# Designing a minibinder for a Propionibacteriales sigma factor

The target is a sigma factor from Propionibacteriales, or possibly a single domain of one. Sigma factors direct bacterial RNA polymerase to promoters. The binding site is mostly helical, with adjoining loops, and presents many nonpolar side chains alongside some polar and charged ones.

Target sequence: MTRSDEHRLDEHRLDEARIRALTPSVIGVLVRRGADFAAAEDAVQEALVEAVRRWGTEPPREPQSWLITVAWRKFLDGARADASRRRREELLDDQPAPGQGASVDDTLQLYFLCAHPSLTPASAVALTLRAVGGLTTRQIALAYLVPEPTMAQRISRAKRTVADVRFDQPGDVATVVRVLYLVFNEGYS

Starting binder, 85 residues: MTKEELVELFYNRPEEFLELVEKSDKDFTIVIDPSNSFSKALEQLADPIRLLLEYIIKKKKLKIELKDVYVNEKGQIVIELKKIK

Co-folded model of the target and the binder:
Amino acid sequence: MTRSDEHRLDEHRLDEARIRALTPSVIGVLVRRGADFAAAEDAVQEALVEAVRRWGTEPPREPQSWLITVAWRKFLDGARADASRRRREELLDDQPAPGQGASVDDTLQLYFLCAHPSLTPASAVALTLRAVGGLTTRQIALAYLVPEPTMAQRISRAKRTVADVRFDQPGDVATVVRVLYLVFNEGYS
Amino acid sequence: MTKEELVELFYNRPEEFLELVEKSDKDFTIVIDPSNSFSKALEQLADPIRLLLEYIIKKKKLKIELKDVYVNEKGQIVIELKKIK
């Protein structure tokens, strides 16, 4: 591996890290537009995959706006494929594009949602890494030595468990920090 | 208070930990060392941690400064807390 190859890998990781750092704010925008959290989070992950694939040659001037636009389209496409979700599309058709504005409240509300008491510790850890950390299911599965399909089911169940939890609820900071403790320390069990 | 007690306080009662920092004559540096082989992916949590700590400081109106939250060359998340003079 040459130095040129190492530079390319570092440059790609930095771009990917910047993209994934936008995850909570983009989820928040979709949820504020009326998307349920589970569908919003799925759509954002699909948009992140597309961003990583396409931005290597020509990243957009406004990456967050691009992600919101693409994730919204993917959410709507998913809603049409799911007949039980048709009503959401009717509620969402006239939303304007938000100007930006990674909202501190959105990231904090995601923290509180992902640390909800109805989740097992393992589910809370996985969901926090996915929705707040922006990690892929594969990355999380590798970190915890779990097969990727098993982790995908864990994340899916976690999202169903919090499906009825309101996004605007105040949360307990100590519970969030406890989940972060488990994130950094549970990798050995 | 021992270092182990401080770590426990930070993770279990973070608002009380930050209140202790406010009352102390010392600056505090917290180092989170994700010692597993996946530590690079966990670096994504540095910015979310910064936001959470800033929220607590504002909510509790604490007279401390979150000077920086960053990832060092070893892949550790470093949190620097300074007392406001």
């Amino acid at each position: 591996m040459t130095r040129s190859d190492e530079h390319r890998l570092d440059e790609h990781r930095l771009d990917e890290a910047r993209i994934r750092a936008l995850t909570p704010s983009v989820i928040g925008v979709l949820v504020r537009r009326g998307a349920d959290f589970a569908a919003a989070e799925d759509a954002v992950q699909e948009a992140l995959v597309e961003a990583v694939r396409r931005w290597g040659t020509e990243p957009p001037r406004e990456p967050q706006s691009w992600l919101i636009t693409v994730a919204w389209r993917k959410f709507l496409d998913g809603a049409r494929a799911d007949a039980s979700r048709r009503r959401r599309e009717e509620l969402l058709d006239d939303q304007p594009a938000p100007g930006q504005g990674a909202s501190v409240d959105d990231t904090l509300q995601l923290y509180f949602l992902c640390a909800h008491p109805s989740l097992t510790p393992a589910s809370a850890v996985a969901l926090t890494l996915r929705a707040v950390g922006g990690l892929t299911t594969r990355q999380i599965a590798l970190a915890y030595l779990v097969p990727e399909p098993t982790m995908a089911q864990r994340i899916s169940r976690a999202k169903r468990t919090v499906a009825d939890v309101r996004f605007d609820q105040p949360g307990d900071v100590a519970t969030v920090v406890r989940v972060l403790y488990l994130v950094f320390n549970e990798g050995y069990s | 208070m021992t270092k182990e007690e401080l770590v426990e306080l930070f993770y279990n009662r973070p608002e009380e930990f930050l209140e202790l920092v406010e009352k102390s004559d010392k600056d505090f540096t917290i180092v989170i060392d994700p010692s597993n082989s996946f530590s690079k992916a966990l670096e994504q949590l540095a910015d979310p941690i910064r936001l959470l700590l800033e929220y607590i400081i504002k909510k509790k109106k604490l007279k401390i400064e979150l000077k920086d939250v960053y990832v060092n060359e070893k892949g550790q998340i470093v949190i620097e807390l300074k007392k406001i003079k």

All structures and binding outcomes here are computed predictions, with no affinity measurements to support them.

In the starting design, helix 3 supplies much of the interface. Its L42, L45 and I49 gather around target F184, while its L52, Y55 and I56 cover a patch that includes target L108, F112, V173 and V176. Binder helix 1 reaches target R178 and Y181. Each candidate is made from, and compared with, the parent, meaning the best design up to that point.

## K40E

What happens when the charge of binder loop residue K40 is reversed?

Result: The candidate is predicted to bind about as well as the parent, which is retained. Neither lysine nor glutamate keeps a steady contact with the target, which probably explains why the charge matters little. Elsewhere, binder S35 gains a backbone hydrogen bond with target F184, while binder P48 loses its bond to target Y111.

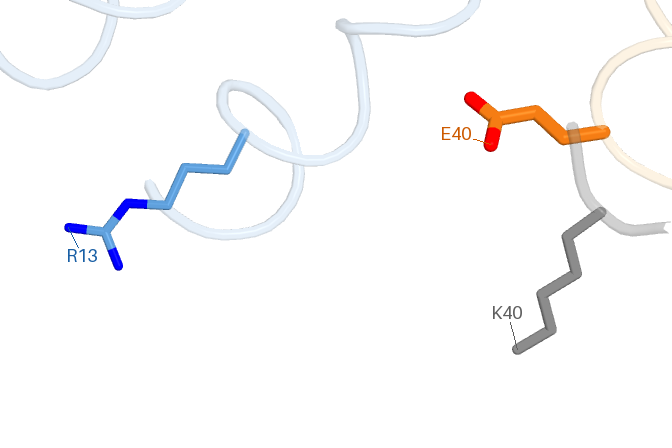
Binder mutation K40E near target R13, with the old side chain in gray, the new one in orange and the target in blue. Throughout, dashed lines are the polar contacts of just the one model drawn; the text goes by what most predictions agree on, which may be fewer bonds.

## F10Y

How does adding a hydroxyl to F10, in binder helix 1, affect the design?

Result: It is predicted to bind worse, and the mutation is dropped. The parent's F10 only grazes target V177. With tyrosine, the binder cannot be placed reliably on the target, so there are no new contacts to explain the decline.

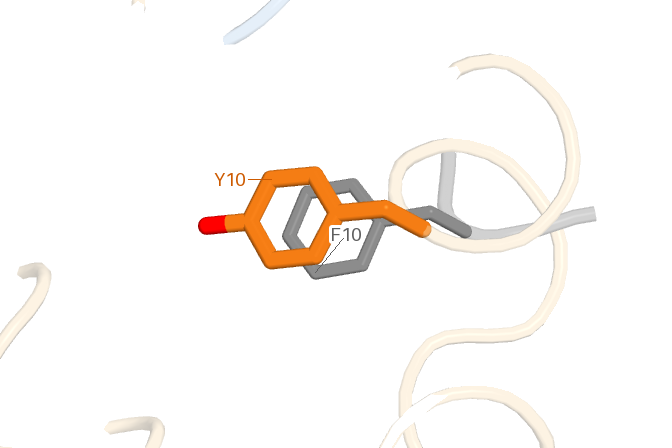
Binder mutation F10Y, with no target residue near enough to be drawn.

## F10I+Q44L

What if binder F10 becomes isoleucine while Q44, in helix 3, becomes leucine?

Result: This candidate is expected to be a weaker binder, so the parent stays. In the parent, F10 brushes target V177 and Q44 rests against target A17 and L135. The mutations remove an aromatic ring and a polar amide, but the modelled complex is too uncertain to show whether either loss is responsible.

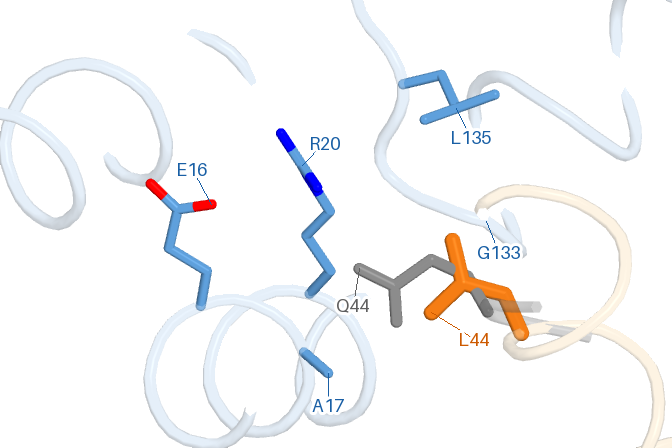
Binder mutation Q44L among target E16, A17, R20, G133 and L135.

## F10V+N12Q

In binder helix 1, what follows from shrinking F10 to valine and lengthening N12 to glutamine?

Result: The pair is predicted to bind worse and is set aside. Valine keeps the marginal contact with target V177, but glutamine loses the hydrogen bond that N12 makes to target R178. Binder P14 also loses contact with target A174, and binder P48 its bond to target Y111. Neither mutation can be blamed alone, although every candidate that replaces F10 fares worse, hinting that its ring helps support the binder's shape.

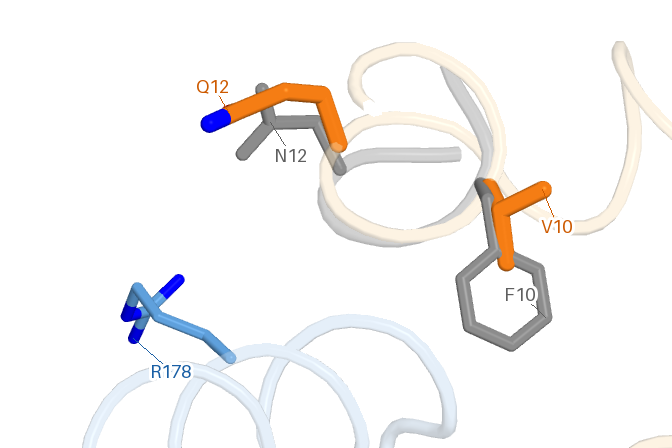
Binder mutations F10V+N12Q, shown with target R178.

## S35K

Binder loop residue S35 has no lasting target contact. What does lysine do in its place?

Result: Predicted binding is about the same, and the parent is kept. K35 forms a backbone-to-backbone hydrogen bond with target F184. Nearby, binder N36 bonds to the backbone of target V183, and binder F38 meets target Y144. Additional contacts in a model evidently need not mean a better design.

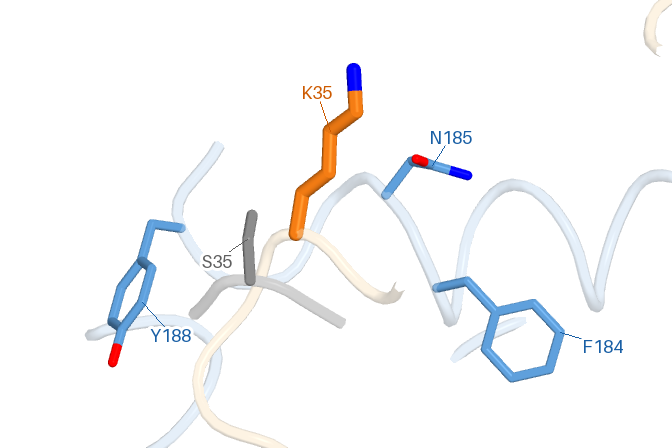
Binder mutation S35K beside target F184, N185 and Y188.

## L42I

Does it matter whether position 42 of binder helix 3 holds leucine or its isomer, isoleucine?

Result: The candidate is expected to bind much like the parent and is not adopted. Both side chains lie against target F184, so the position seems to accept either branching pattern. Other contacts shift, including a new one between binder Y11 and target V177, with no clear net effect.

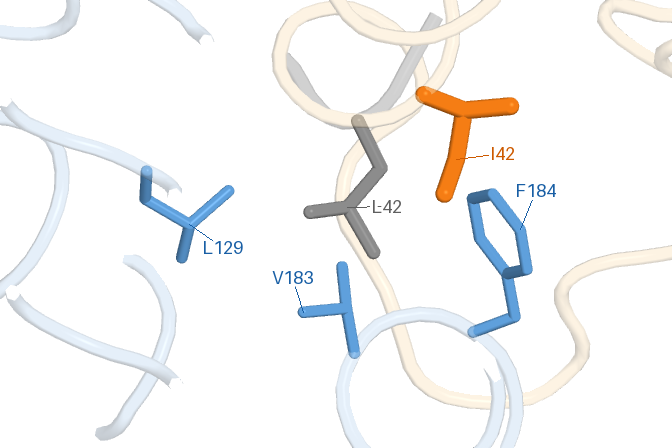
Binder mutation L42I with target L129, V183 and F184.

## N12E

What happens when N12, in binder helix 1, becomes negatively charged glutamate?

Result: Predicted binding is essentially unchanged, so the parent stands. Glutamate could in principle pair with target R178, but the original hydrogen bond disappears and E12 merely skims target A174. Binder P34 and S35 gain contacts with target F184. The bond to R178 therefore appears either dispensable or easily offset.

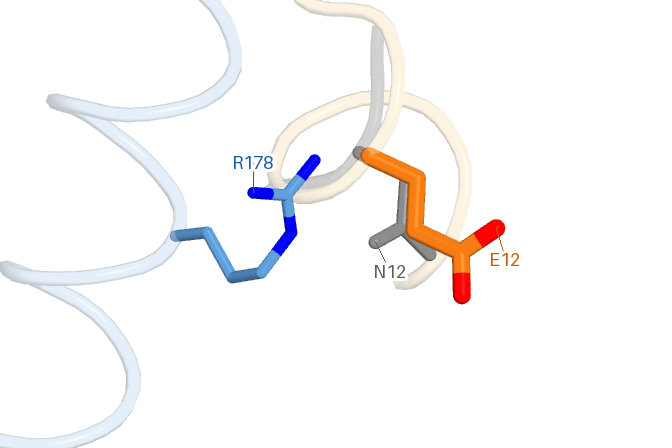
Binder mutation N12E near target R178.

## S35K+L45F

How does the loop mutation S35K fare together with phenylalanine in place of L45, in binder helix 3?

Result: The candidate is predicted to bind better and becomes the parent. Where L45 contacts only target F184, F45 also reaches target T128, L129, V132, G133 and L180. K35 again bonds to the backbone of target F184, and binder Q44 gains a hydrogen bond to the backbone of target G133. Since S35K alone makes little difference, L45F is the likely source of the gain, at least alongside K35. Its larger ring appears to fill a nonpolar pocket that leucine leaves partly empty.

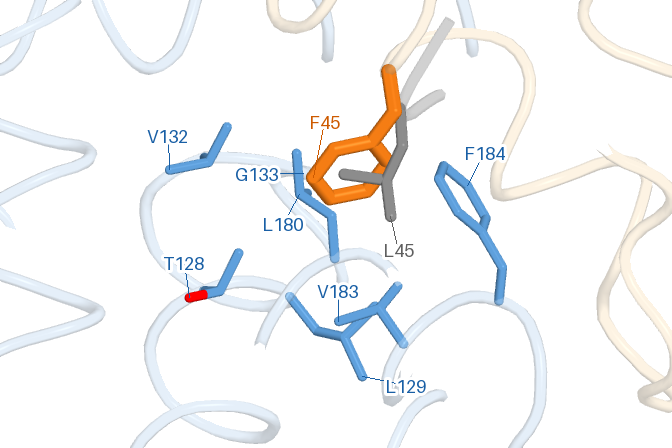
Binder mutation L45F among target T128, L129, V132, G133, L180, V183 and F184.

## Q44N

With S35K+L45F in place, what comes of shortening binder Q44 to asparagine?

Result: The candidate is expected to be about as strong a binder as the parent, and Q44 stays. Glutamine touches target R20, A21 and G133 and hydrogen-bonds to the G133 backbone. Asparagine keeps that bond and the A21 contact, and adds a bond to the backbone of target A17. The added bond and the reduced packing may roughly cancel.

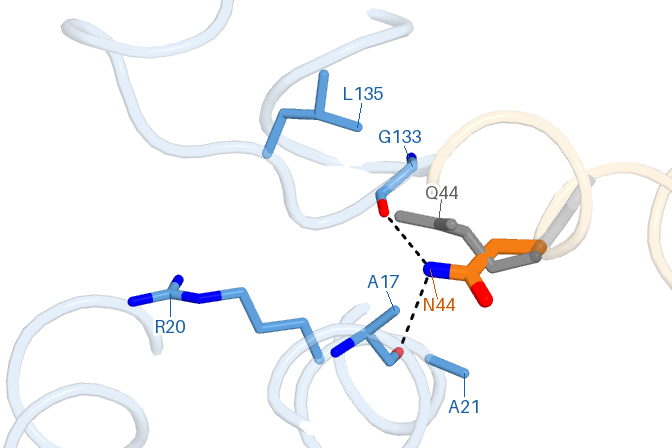
Binder mutation Q44N with target A17, R20, A21, G133 and L135.

## S37A+A41V

What if binder loop positions 37 and 41 both become more hydrophobic?

Result: No clear change in binding is predicted, and neither mutation is carried forward. Position 37 exchanges its packing and backbone hydrogen bond with target Y188 for contact with target A143. A41 lightly touches target L135, and valine makes only glancing contact with L135 and target R20. The loop seems to trade partners without improving its fit.

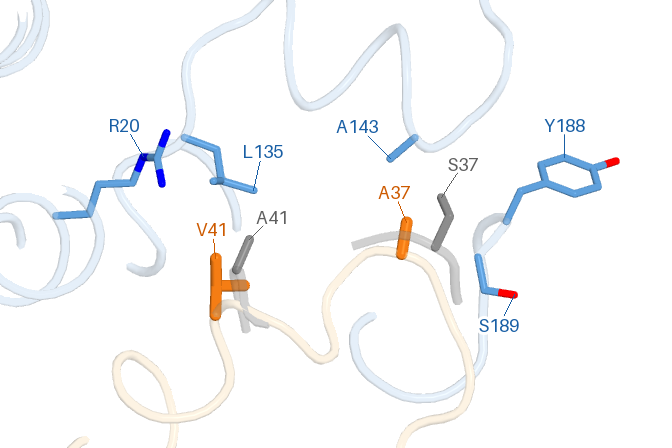
Binder mutations S37A+A41V with target R20, L135, A143, Y188 and S189.

## A41S+L52Y

How does the binder respond to serine at loop position 41 and tyrosine at position 52 of helix 3?

Result: It is predicted to bind far worse, and the parent is retained. In the parent, A41 is only in light contact with target L135, whereas L52 sits against target V173 and V176. A bulky ring with a polar tip may fit those valines poorly. That remains a guess, because the candidate yields no trustworthy bound structure and neither mutation is tested alone.

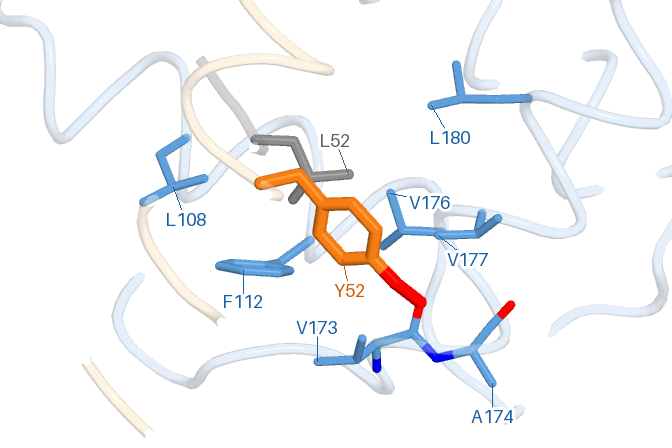
Binder mutation L52Y with target L108, F112, V173, A174, V176, V177 and L180.

## D47N+P48A

In binder helix 3, what is the effect of neutralizing D47 and replacing P48 with alanine?

Result: This candidate is expected to be a far stronger binder and takes over as the parent. Local contacts do little to explain why. Position 47 grazes target Y111 both before and after, and A48 keeps proline's contact with Y111 while losing target V132. Farther away, binder F10, K35 and F38 settle against target V177, N185 and L135, respectively, while binder L42 loses its packing.

Alanine favors helices and restores the backbone NH that proline lacks, so the helix may be better formed. Removing the negative charge could also help, and the two effects cannot be separated here.

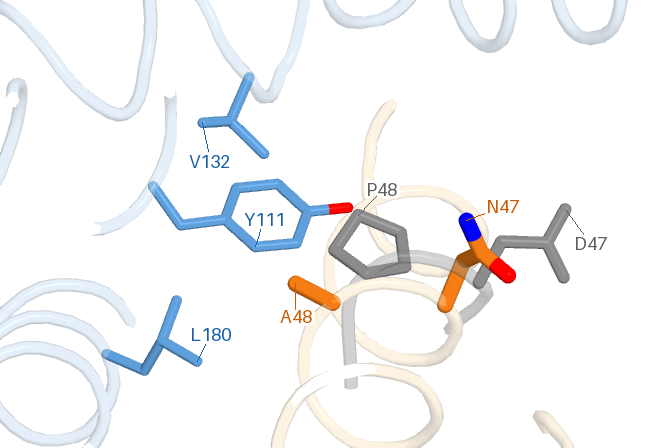
Binder mutations D47N+P48A near target Y111, V132 and L180.

## Y11I

What happens when isoleucine replaces the aromatic Y11 in binder helix 1?

Result: The candidate is predicted to bind worse, so Y11 stays. Tyrosine spans target V177 and Y181, but isoleucine reaches only Y181. The shorter side chain probably covers too little of this target helix, and a new contact between binder L52 and target L108 does not make up the difference.

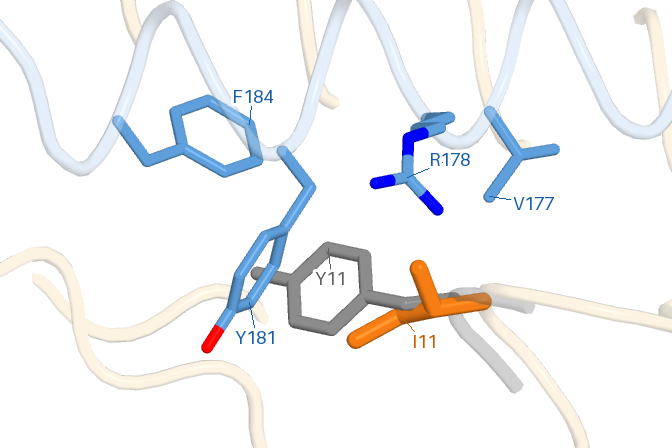
Binder mutation Y11I beside target V177, R178, Y181 and F184.

## F38I+F45S

What follows from changing binder loop residue F38 to isoleucine and F45, in helix 3, to serine?

Result: A far weaker binder is expected, and both mutations are rejected. I38 still meets target L129, A143 and Y144 but loses L135 and V183. S45 retains only target F184, giving up L129, V132, G133, L180 and V183. Leaving a small polar group in that nonpolar pocket is a plausible cause, consistent with the L45F result, though F38I may share the responsibility.

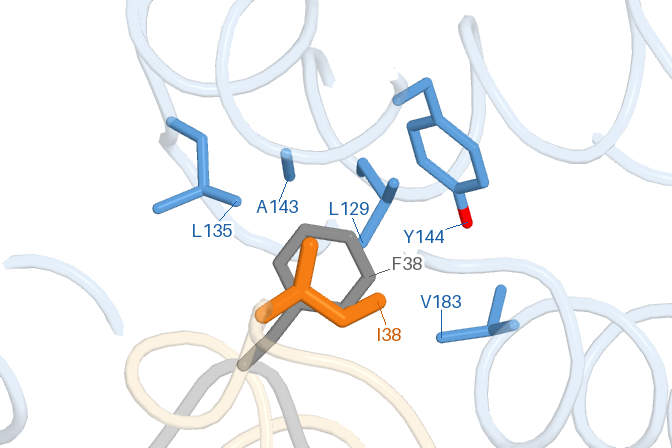
Binder mutation F38I among target L129, L135, A143, Y144 and V183.

## Q44N with D47N+P48A in place

What does asparagine at binder position 44 do in the current version of helix 3?

Result: The candidate is predicted to bind better and becomes the parent. Q44 lies against target R20 and A21 and hydrogen-bonds to the backbone of target G133. N44 bonds to the backbones of target R20, V132 and G133 while resting against R20 and G133. Binder N36 also gains a bond to the backbone of target F184.

The same mutation makes little difference in the earlier parent. D47N+P48A may reposition the helix so that the shorter amide is better placed against the target backbone.

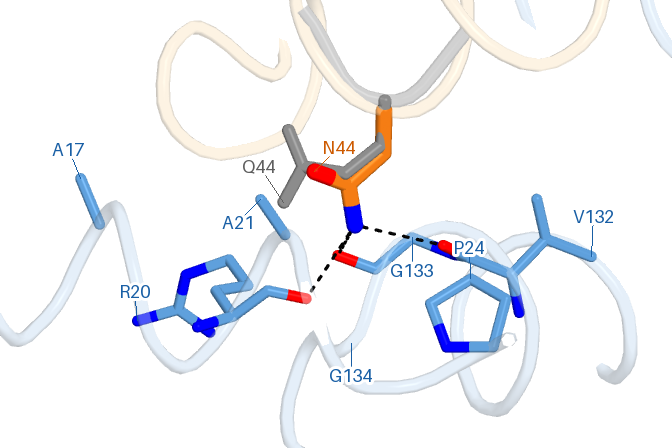
Binder mutation Q44N with target A17, R20, A21, P24, V132, G133 and G134.

## The final design: S35K+Q44N+L45F+D47N+P48A

The best design overall is predicted to bind far better than the starting one, and its interface is modelled with confidence.

Final sequence: MTKEELVELFYNRPEEFLELVEKSDKDFTIVIDPKNSFSKALENFANAIRLLLEYIIKKKKLKIELKDVYVNEKGQIVIELKKIK

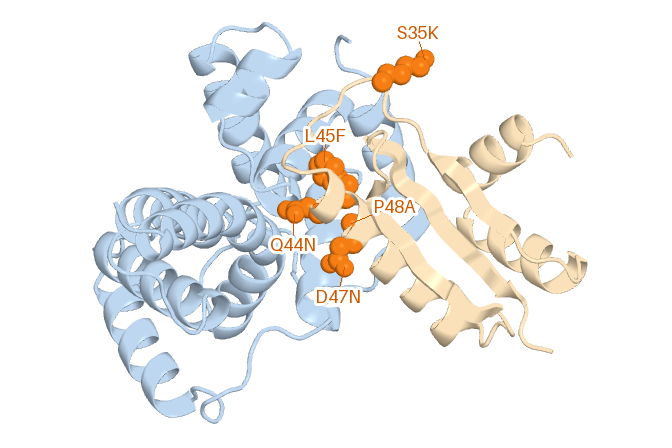
The whole final complex, with the target in pale blue, the binder in pale orange and the side chains that differ from the start as orange spheres.

## What this target wants from a binder

The predictions favor broad nonpolar coverage, with a large aromatic side chain at binder position 45 in the pocket lined by target L129, V132, L180, V183 and F184. Binder F38 covers the neighboring surface around target A143 and Y144, while binder L51, L52, Y55 and I56 extend the interface toward target Y111, F112 and V173. In binder helix 1, the favored designs keep the rings of F10 and Y11 near target V177.

In binder helix 3, the predictions prefer the N47 and A48 pair to aspartate and proline. With that pair present, they also favor a short amide at position 44 that can hydrogen-bond to the target backbone. Binder positions 12, 35, 40 and 42 tolerate the single mutations tried.

The changes to avoid, going by these predictions, are replacing binder F10, shortening Y11, shrinking F38 and F45 together, and combining serine at position 41 with a bulky tyrosine in place of the aliphatic L52.